Nanobody mutations against a DUF4296 domain-containing protein

Target, a DUF4296 domain-containing protein from Candidatus Uhrbacteria (possibly one domain of it): MNKLILSLAAVSFLGAGCFSQPSDSITPEPIAAPPQEVPSATVPVMNSAAKTESLNLMLEVGQLLIDASTAGVDATQLSAWEEEGYVGSRAIRDEDYEAAVTAFTGLRAKLVAAIAAAQ

Starting binder, a nanobody (VHH): EVQLQASGGGLVQAGGSLRLSCAASGRIFSNYAMAWFRQAPGKEREFVTAISWSDGSTSYTDSVKGRFTISRDNAKNTVYLEMNSLKPEDTAVYYCATMPNYRYFSPSREEWYVYWGQGTQVTVSS

Co-folded model of the target and the binder:
């Protein structure tokens, strides 16, 4: 009996250790894990890059708004471009980082051109 | 990513004091600003105060000047609002928020704030 119990270690477990099993006896599954956690690296990586870019563009646009003001760009035009900047910051709040990148990239191009024309 | 947790609200009698805290998880860059906004029942959310993370410069709405003080603790990633001489009209849900580039944008325009905390209720009894 106790020597037979040694077979417990030998019965071993179904994963690796059930090859000598005589019948349909199934050793217990070691772990009933919840289904799958697919690695979620795909989407977070893309969102992370666009998020970082959108925040960097927002900083750049902020400096360009000051540079345009210093260069003498019309105040009414600067006000309109600030409103375009709100589109970008709202997109960040909505976690739509690609829309934020698009908005700030477009605004950056306008500001760069206006500064150049004023010089 | 930045997550903000506002706390420290409560019920206080007029003339009393409260200290609110806004703890940030994640990275706060030196070119960010932290602000407090508040929303009273049936009213629009309004700017209260802001502090620049880089140089500590502050801005206050007129109705709280001399009564409220904003401060920061870089080691704890936390911003504080000391509220003294509280009035019933200070009753509101207080929100903390942050934006990049405080020096480039008006601190009173909530459209520039890209991260917002949950509110904390302040009730000032008359």
């Amino acid at each position: 009996m106790n020597k037979l119990i040694l077979s417990l270690a030998a019965v071993s477990f179904l994963g690796a250790g059930c090859f000598s099993q005589p019948s349909d006896s199934i050793t217990p599954e070691p772990i009933a894990a919840p289904p799958q956690e697919v690695p979620s690296a795909t989407v977070p990586v893309m969102n992370s890059a666009a998020k970082t870019e959108s925040l960097n563009l927002m900083l750049e646009v902020g400096q360009l708004l000051i540079d345009a003001s210093t260069a003498g760009v019309d105040a009414t035009q600067l006000s309109a471009w600030e409103e375009e900047g709100y589109v970008g910051s709202r997109a960040i709040r909505d976690e739509d980082y690609e829309a934020a990148v698009t908005a700030f990239t477009g605004l950056r191009a306008k500001l760069v051109a206006a500064i150049a024309a004023a010089q | 990513e930045v997550q903000l947790q506002a706390s420290g609200g409560g019920l206080v009698q007029a003339g009393g004091s409260l200290r609110l805290s806004c703890a940030a998880s994640g990275r706060i860059f030196s070119n960010y600003a932290m602000a407090w906004f508040r929303q009273a029942p049936g009213k629009e959310r309004e700017f209260v105060t802001a502090i620049s993370w880089s140089d500590g410069s502050t801005s206050y709405t007129d109705s709280v000047k001399g009564r409220f003080t904003i401060s920061r603790d870089n080691a704890k990633n936390t911003v504080y609002l000391e509220m003294n001489s509280l009035k019933p009209e200070d009753t509101a849900v207080y929100y903390c928020a942050t934006m990049p580039n405080y020096r480039y944008f008006s601190p009173s325009r909530e459209e520039w704030y890209v991260y917002w905390g949950q509110g904390t209720q302040v009730t000032v009894s008359s």

The starting site is helical, and the binder reaches it mainly through CDR3. Binder P100, N101, Y104 and F105 cover a largely nonpolar stretch made of target M58, L59, G62, Q63 and I66. Binder R109, E111, W112, V114 and framework W116 meet a second stretch, target E82, G85, Y86, S89, I92 and R93. Numbering is sequential along each chain, with no antibody scheme.

All structures and binding changes here are a computational model's predictions rather than observations. Each variant is built on the running best, initially the starting binder, and compared with it.

Variant 1. For the N31->W, V114->I variant, the predicted strength of binding shrinks. In the running best, CDR1 N31 only grazes target L59, while V114 rests against target M58, S89 and I92. Both mutations add bulk, but the variant cannot be placed reliably on the target, and neither can be singled out as the cause.

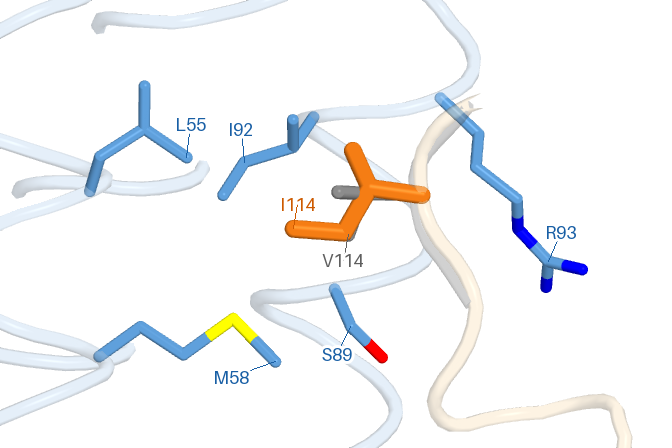
V114->I laid onto the earlier pose near target M58, S89 and I92, with the old side chain gray, the new one orange and target residues blue. Only one of the repeated predictions is pictured each time, with dashes for its possible hydrogen bonds; only those that persist from model to model count as bonds in the text.

Variant 2. Under P100->Y and W112->A, the interface is predicted to become weaker. Binder P100 lies on target M58 and L59, and W112 spans target M58, E82, G85 and Y86. No dependable pose emerges afterward. Losing the broad indole surface, the rigid proline or both could account for the decline.

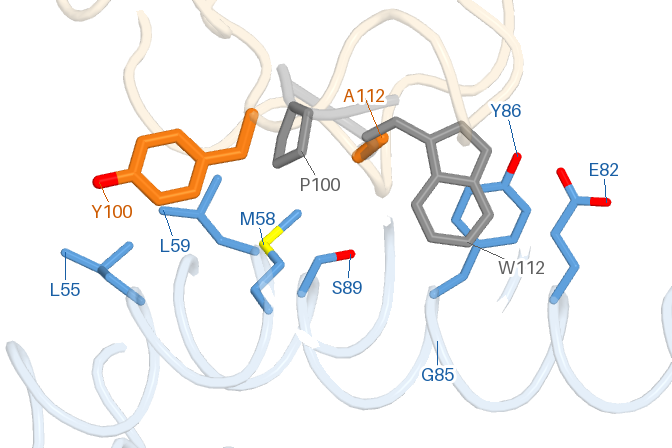
P100->Y and W112->A, with target M58, L59, E82, G85 and Y86.

Variant 3. When Y104->E is applied, modelled contact with the target weakens. The tyrosine lies against target G62, Q63 and I66 and hydrogen bonds to Q63. The variant's pose is uncertain, but a smaller, charged side chain plausibly covers this mostly nonpolar patch less well than a ring does.

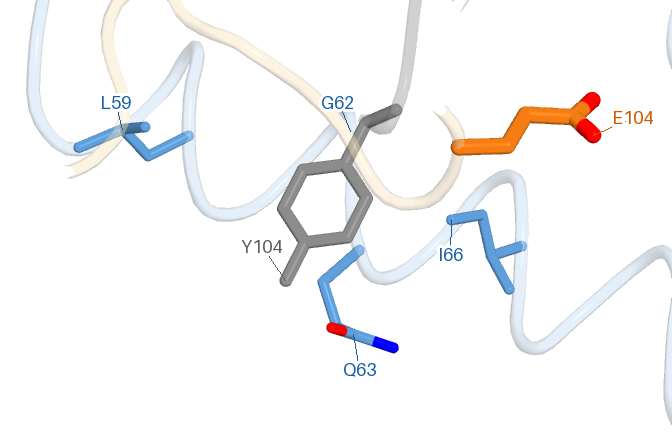
Y104->E laid onto the earlier pose, beside target G62, Q63 and I66.

Variant 4. N31->P with R109->G, against this target: predicted to be strongly unfavorable. Binder N31 has only a glancing contact with target L59, whereas R109 both leans on and hydrogen bonds to target Y86. The variant has no trustworthy pose. Proline restricts a backbone and glycine loosens it, so either loop may be disturbed.

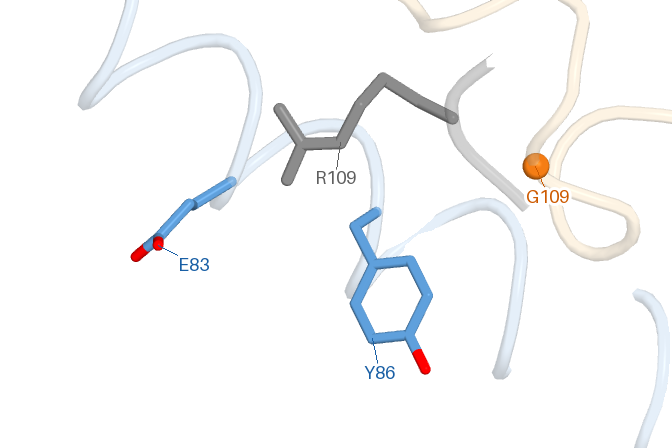
R109->G, with target E83 and Y86.

Variant 5. For the F105->W, E111->S variant, computed binding strength falls. Binder F105 covers target M58 and G62. E111 rests on target Y86, and its backbone hydrogen bonds to target S89. Tryptophan may crowd the helix and serine may leave Y86 uncovered, though there is no reliable pose to check either idea.

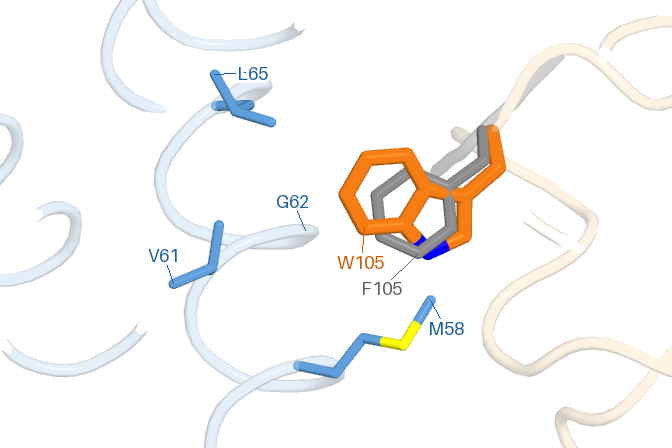
F105->W laid onto the earlier pose, near target M58, V61, G62 and L65.

Variant 6. Under Y115->W, the interface is expected to become neither stronger nor weaker. This CDR3 tyrosine skims target K51 and L55, and tryptophan settles more fully on L55. The pose also shifts, and binder N101 loses its hydrogen bond to the backbone of target L59. Gain and loss may cancel. The starting binder remains the running best.

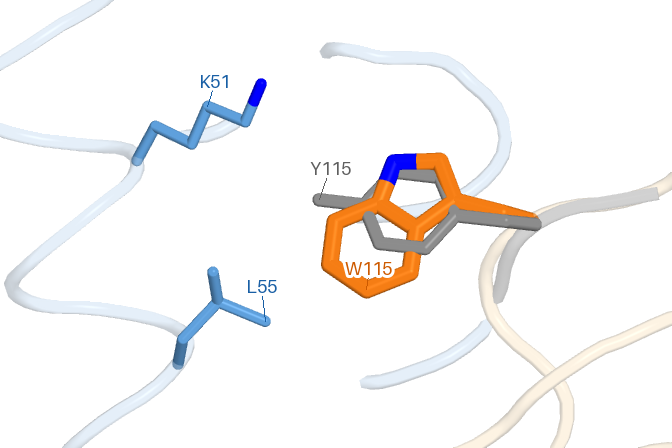
Y115->W, with target K51 and L55.

Variant 7. When F105->T and E111->V are applied, predicted binding weakens sharply. The ring over target M58 and G62 is removed, along with the long side chain on target Y86, and the binder can no longer be placed with confidence. Both replacements are short and branch near the backbone, so they may fail to reach those surfaces.

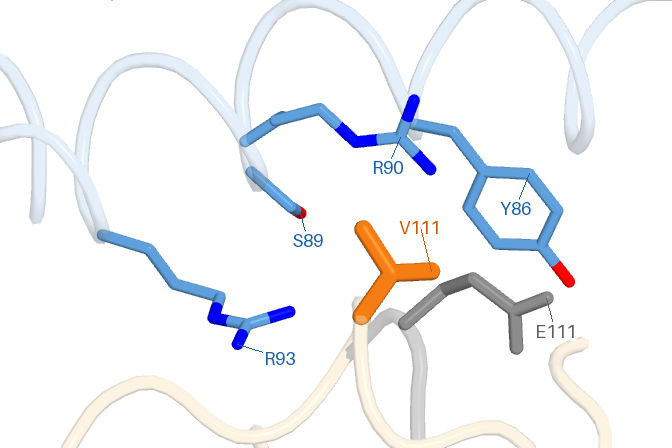
E111->V, with target Y86, S89, R90 and R93.

Variant 8. N31->Y with Y32->N: unfavorable for binding, as modelled. Beforehand, N31 just brushes target L59, and its CDR1 neighbor Y32 has no consistent target contact. The variant yields no reliable pose, and such sparse contacts do not explain the loss.

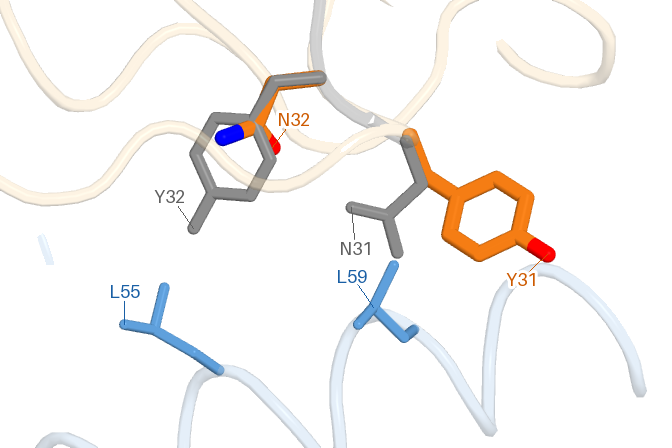
N31->Y and Y32->N laid onto the earlier pose, near target L55 and L59.

Variant 9. For the R109->K, V114->I variant, the predicted strength of binding grows. Lysine gives up arginine's hydrogen bond to target Y86 and hardly reaches the ring. Isoleucine keeps valine's partners, target M58, S89 and I92, with one more carbon. In the shifted pose, the backbones of binder E111 and Y113 gain hydrogen bonds to target R93, while N101 loses its bond to the target L59 backbone. The new bonds and fuller packing may outweigh the losses, but neither mutation is isolated, and V114->I is also part of the losing pair in variant 1. Both mutations enter the running best.

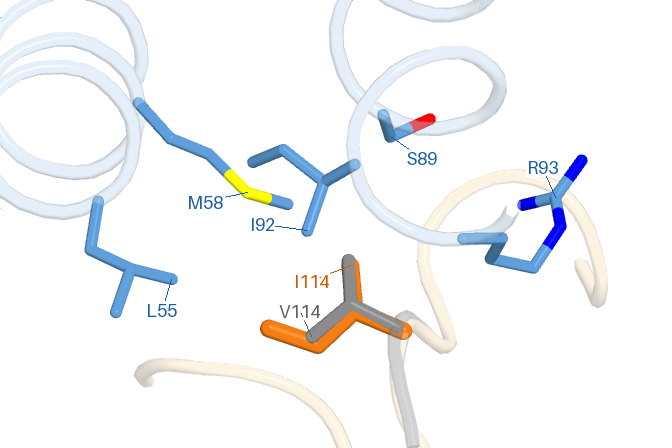
V114->I, with target M58, S89, I92 and R93.

Variant 10. Under Y102->V, the modelled interface becomes much stronger. This CDR3 tyrosine has no steady partner on the target, whereas valine sits against target L59 and G62. The pose shifts, and binder Y104 trades its packing on target G62 and Q63 for L65 and E82, also hydrogen bonding to E82. Binder W112 leaves target M58. A compact nonpolar residue seems to fit close to the helix, where glycine leaves room, and to let the loop reseat. V102 is carried forward.

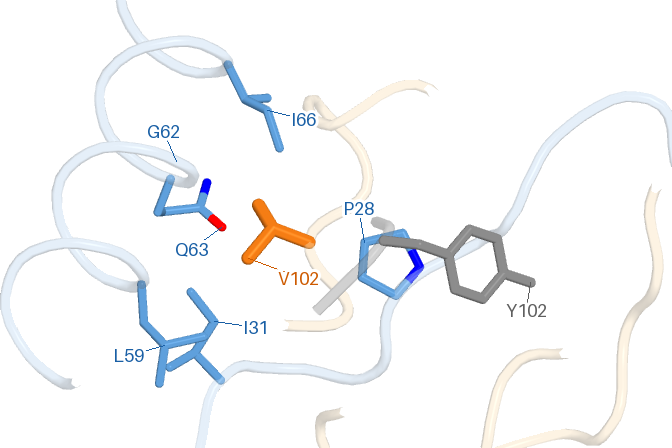
Y102->V with the old binder laid onto the new pose, near target L59, G62, Q63 and I66.

Variant 11. When F29->Y is applied, predicted binding persists about unchanged. The pose moves, but neither ring at this CDR1 position holds a steady target contact, so the added hydroxyl apparently finds nothing useful to do. The running best keeps F29.

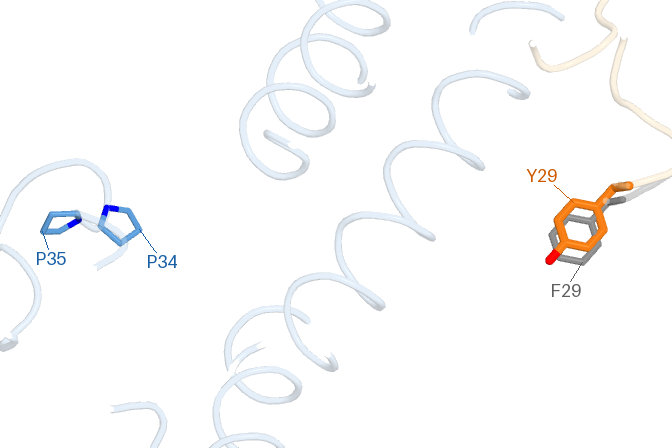
F29->Y, with target P34 and P35.

Variant 12. W112->Y against this target: computed to be strongly unfavorable. In the running best, the tryptophan lies over target G85 and Y86; with tyrosine, no convincing pose is found. This single mutation suggests that being aromatic is not enough. The wider indole may be needed to cover the shallow surface at the glycine.

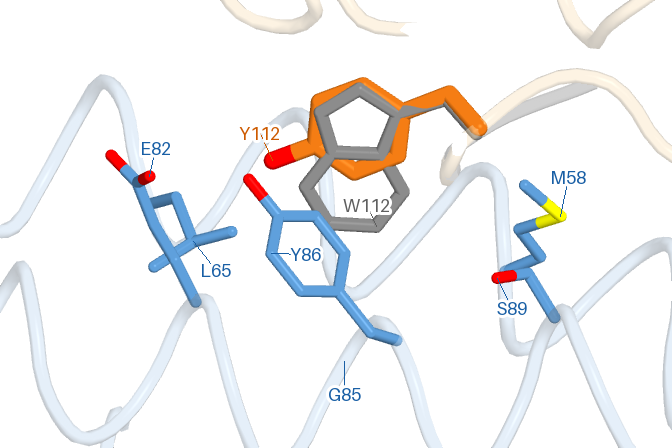
W112->Y laid onto the earlier pose, beside target E82, G85 and Y86.

Variant 13. For the A33->I, Y104->F variant, expected binding strength rises. In CDR1, A33 has no regular contact, and isoleucine only just reaches target I26. F104 retains the packing on target L65, I66 and E82 but lacks the hydroxyl that bonds to E82. As the pose shifts, binder W112 forms a hydrogen bond to E82 instead. The hydroxyl therefore looks dispensable here, although the gain cannot be assigned to either mutation alone. Both join the running best.

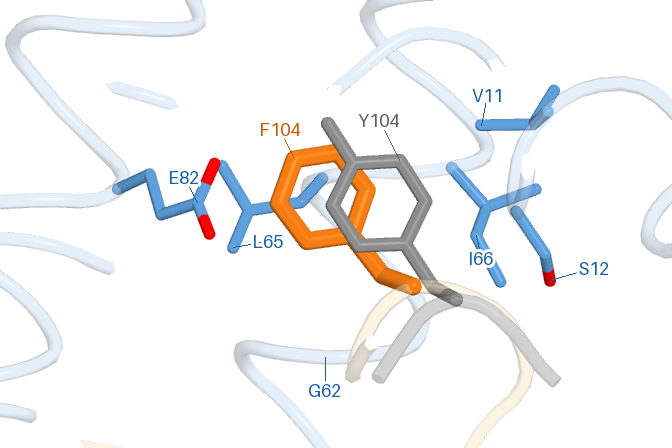
Y104->F with the old binder laid onto the new pose, near target L65, I66 and E82.

Variant 14. Under S108->L, the predicted interface is about as strong as before. Despite a shift in pose, neither serine nor leucine at this CDR3 position engages the target consistently. Extra nonpolar surface presumably earns nothing without a partner to bury it against. S108 stays.

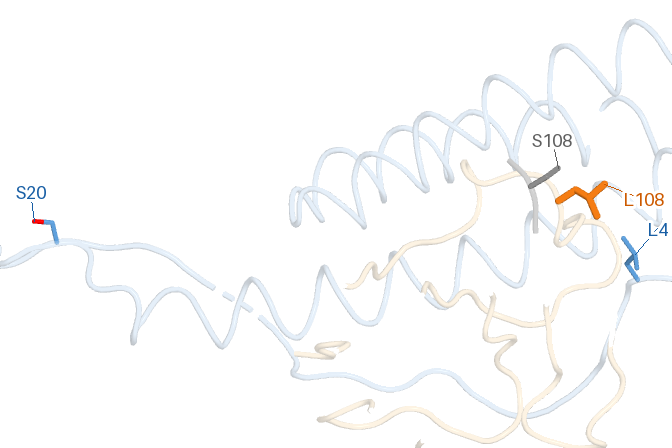
S108->L, with target L4 and S20.

Variant 15. When Y32->F and F104->I are applied, contact with the target is predicted to weaken greatly. The binder adopts a different pose. Position 32 goes from grazing target L55 to resting on L59, while position 104 keeps target I66 but loses L65 and E82. The shorter reach of isoleucine is a plausible cause, though the CDR1 mutation may contribute. Neither is kept.

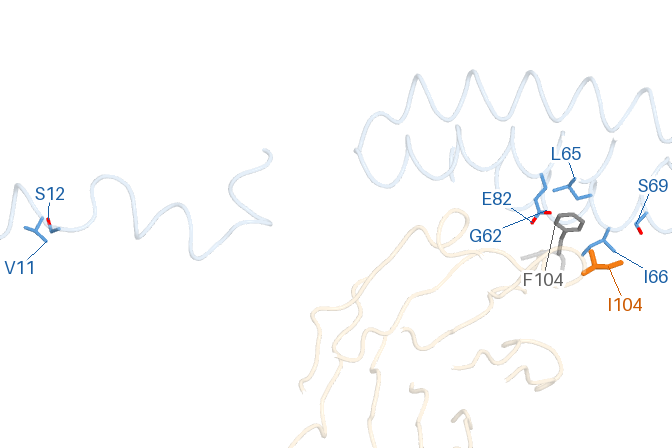
F104->I, with target L65, I66, S69 and E82.

Variant 16. S57->H against this target: no appreciable effect predicted. The CDR2 serine hydrogen bonds to the backbone of T27, in a target loop. Histidine makes no lasting contact in the shifted pose, which suggests that this bond contributes little. The running best is unchanged.

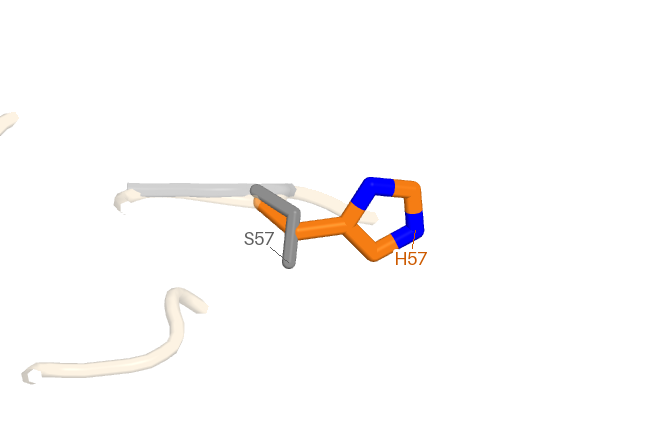
S57->H with the old binder laid onto the new pose and no target residue close enough to draw.

Variant 17. For the S57->T variant, computed binding strength holds about level. Threonine retains a hydroxyl, yet the pose shifts and the bond to the target T27 backbone again disappears. This supports the reading that the bond is expendable. S57 is retained.

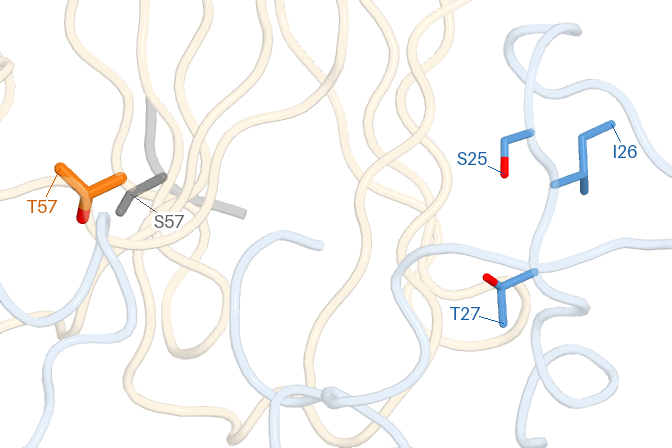
S57->T, with target S25, I26 and T27.

Variant 18. Under F104->R and E110->A, the interface is predicted to become much weaker. Arginine still lies along target L65 and I66 and makes a salt bridge with target E82. CDR3 position 110 only brushes target R93 before and after. The pose shifts, and binder W112 loses its hydrogen bond to E82. Arginine may compete for E82 and pay a cost for putting charge beside nonpolar residues, but a share for E110->A cannot be excluded. Both mutations are dropped.

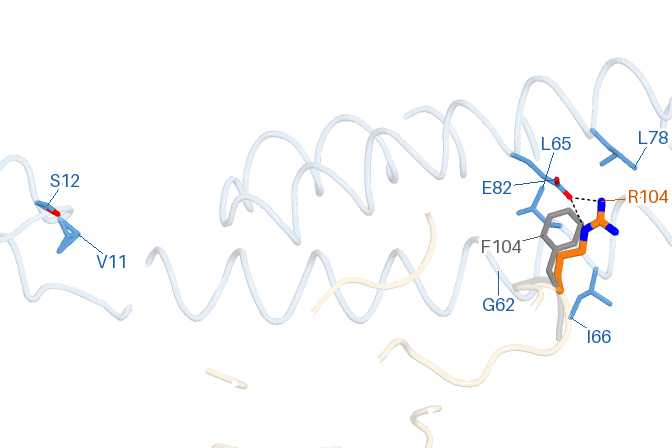
F104->R, with target L65, I66, L78 and E82.

The overall best is variant 13: EVQLQASGGGLVQAGGSLRLSCAASGRIFSNYIMAWFRQAPGKEREFVTAISWSDGSTSYTDSVKGRFTISRDNAKNTVYLEMNSLKPEDTAVYYCATMPNVRFFSPSKEEWYIYWGQGTQVTVSS

It carries A33->I, Y102->V, Y104->F, R109->K and V114->I. It is predicted to bind far better than the starting binder, and its interface is modelled with confidence.

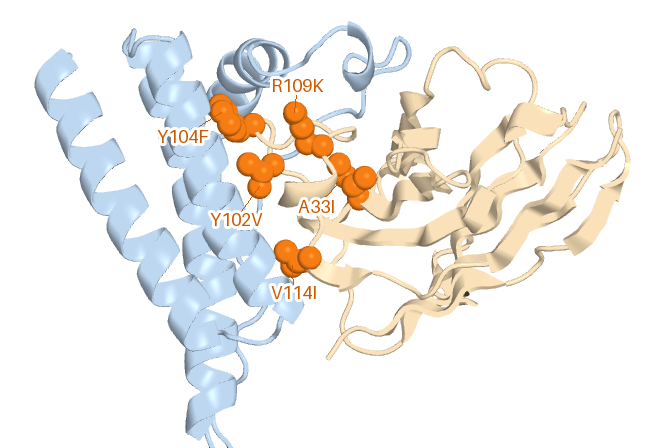
The whole final complex, with the target pale blue, the binder pale orange and side chains that differ from the start as orange spheres.

The predictions favor a binder whose CDR3 lays closely fitted nonpolar side chains across the target's helices. Along target M58, L59 and G62, the best design uses P100, V102 and F105. A compact nonpolar residue at 102 is the best-supported gain, because it arises from a single mutation. The case for proline at 100 and phenylalanine at 105 rests on paired mutations. Binder position 104 favors an uncharged aromatic ring against target L65, I66 and E82. Position 112 favors tryptophan, which covers target G85 and Y86 and can hydrogen bond to E82.

Nearby, the favored arrangement places aliphatic I114 on target M58, S89 and I92, although its benefit appears only together with K109. The backbones of binder E111 and Y113 bond to target R93, and W116 rests against that residue. Contacts also extend to the target loop from I26 to E29, but the one made by binder S57 seems optional.

The predictions argue against shrinking W112 or putting glutamate at 104. With less certainty, since these come in pairs, they also disfavor arginine or isoleucine at 104, tryptophan or threonine at 105, short residues at 111, glycine at 109, and aromatic residues or proline at 31. The mutations tried at binder positions 29, 57, 108 and 115 make little difference. A new salt bridge is no guarantee of better predicted binding at this site, where the fit of the CDR3 side chains appears to matter more.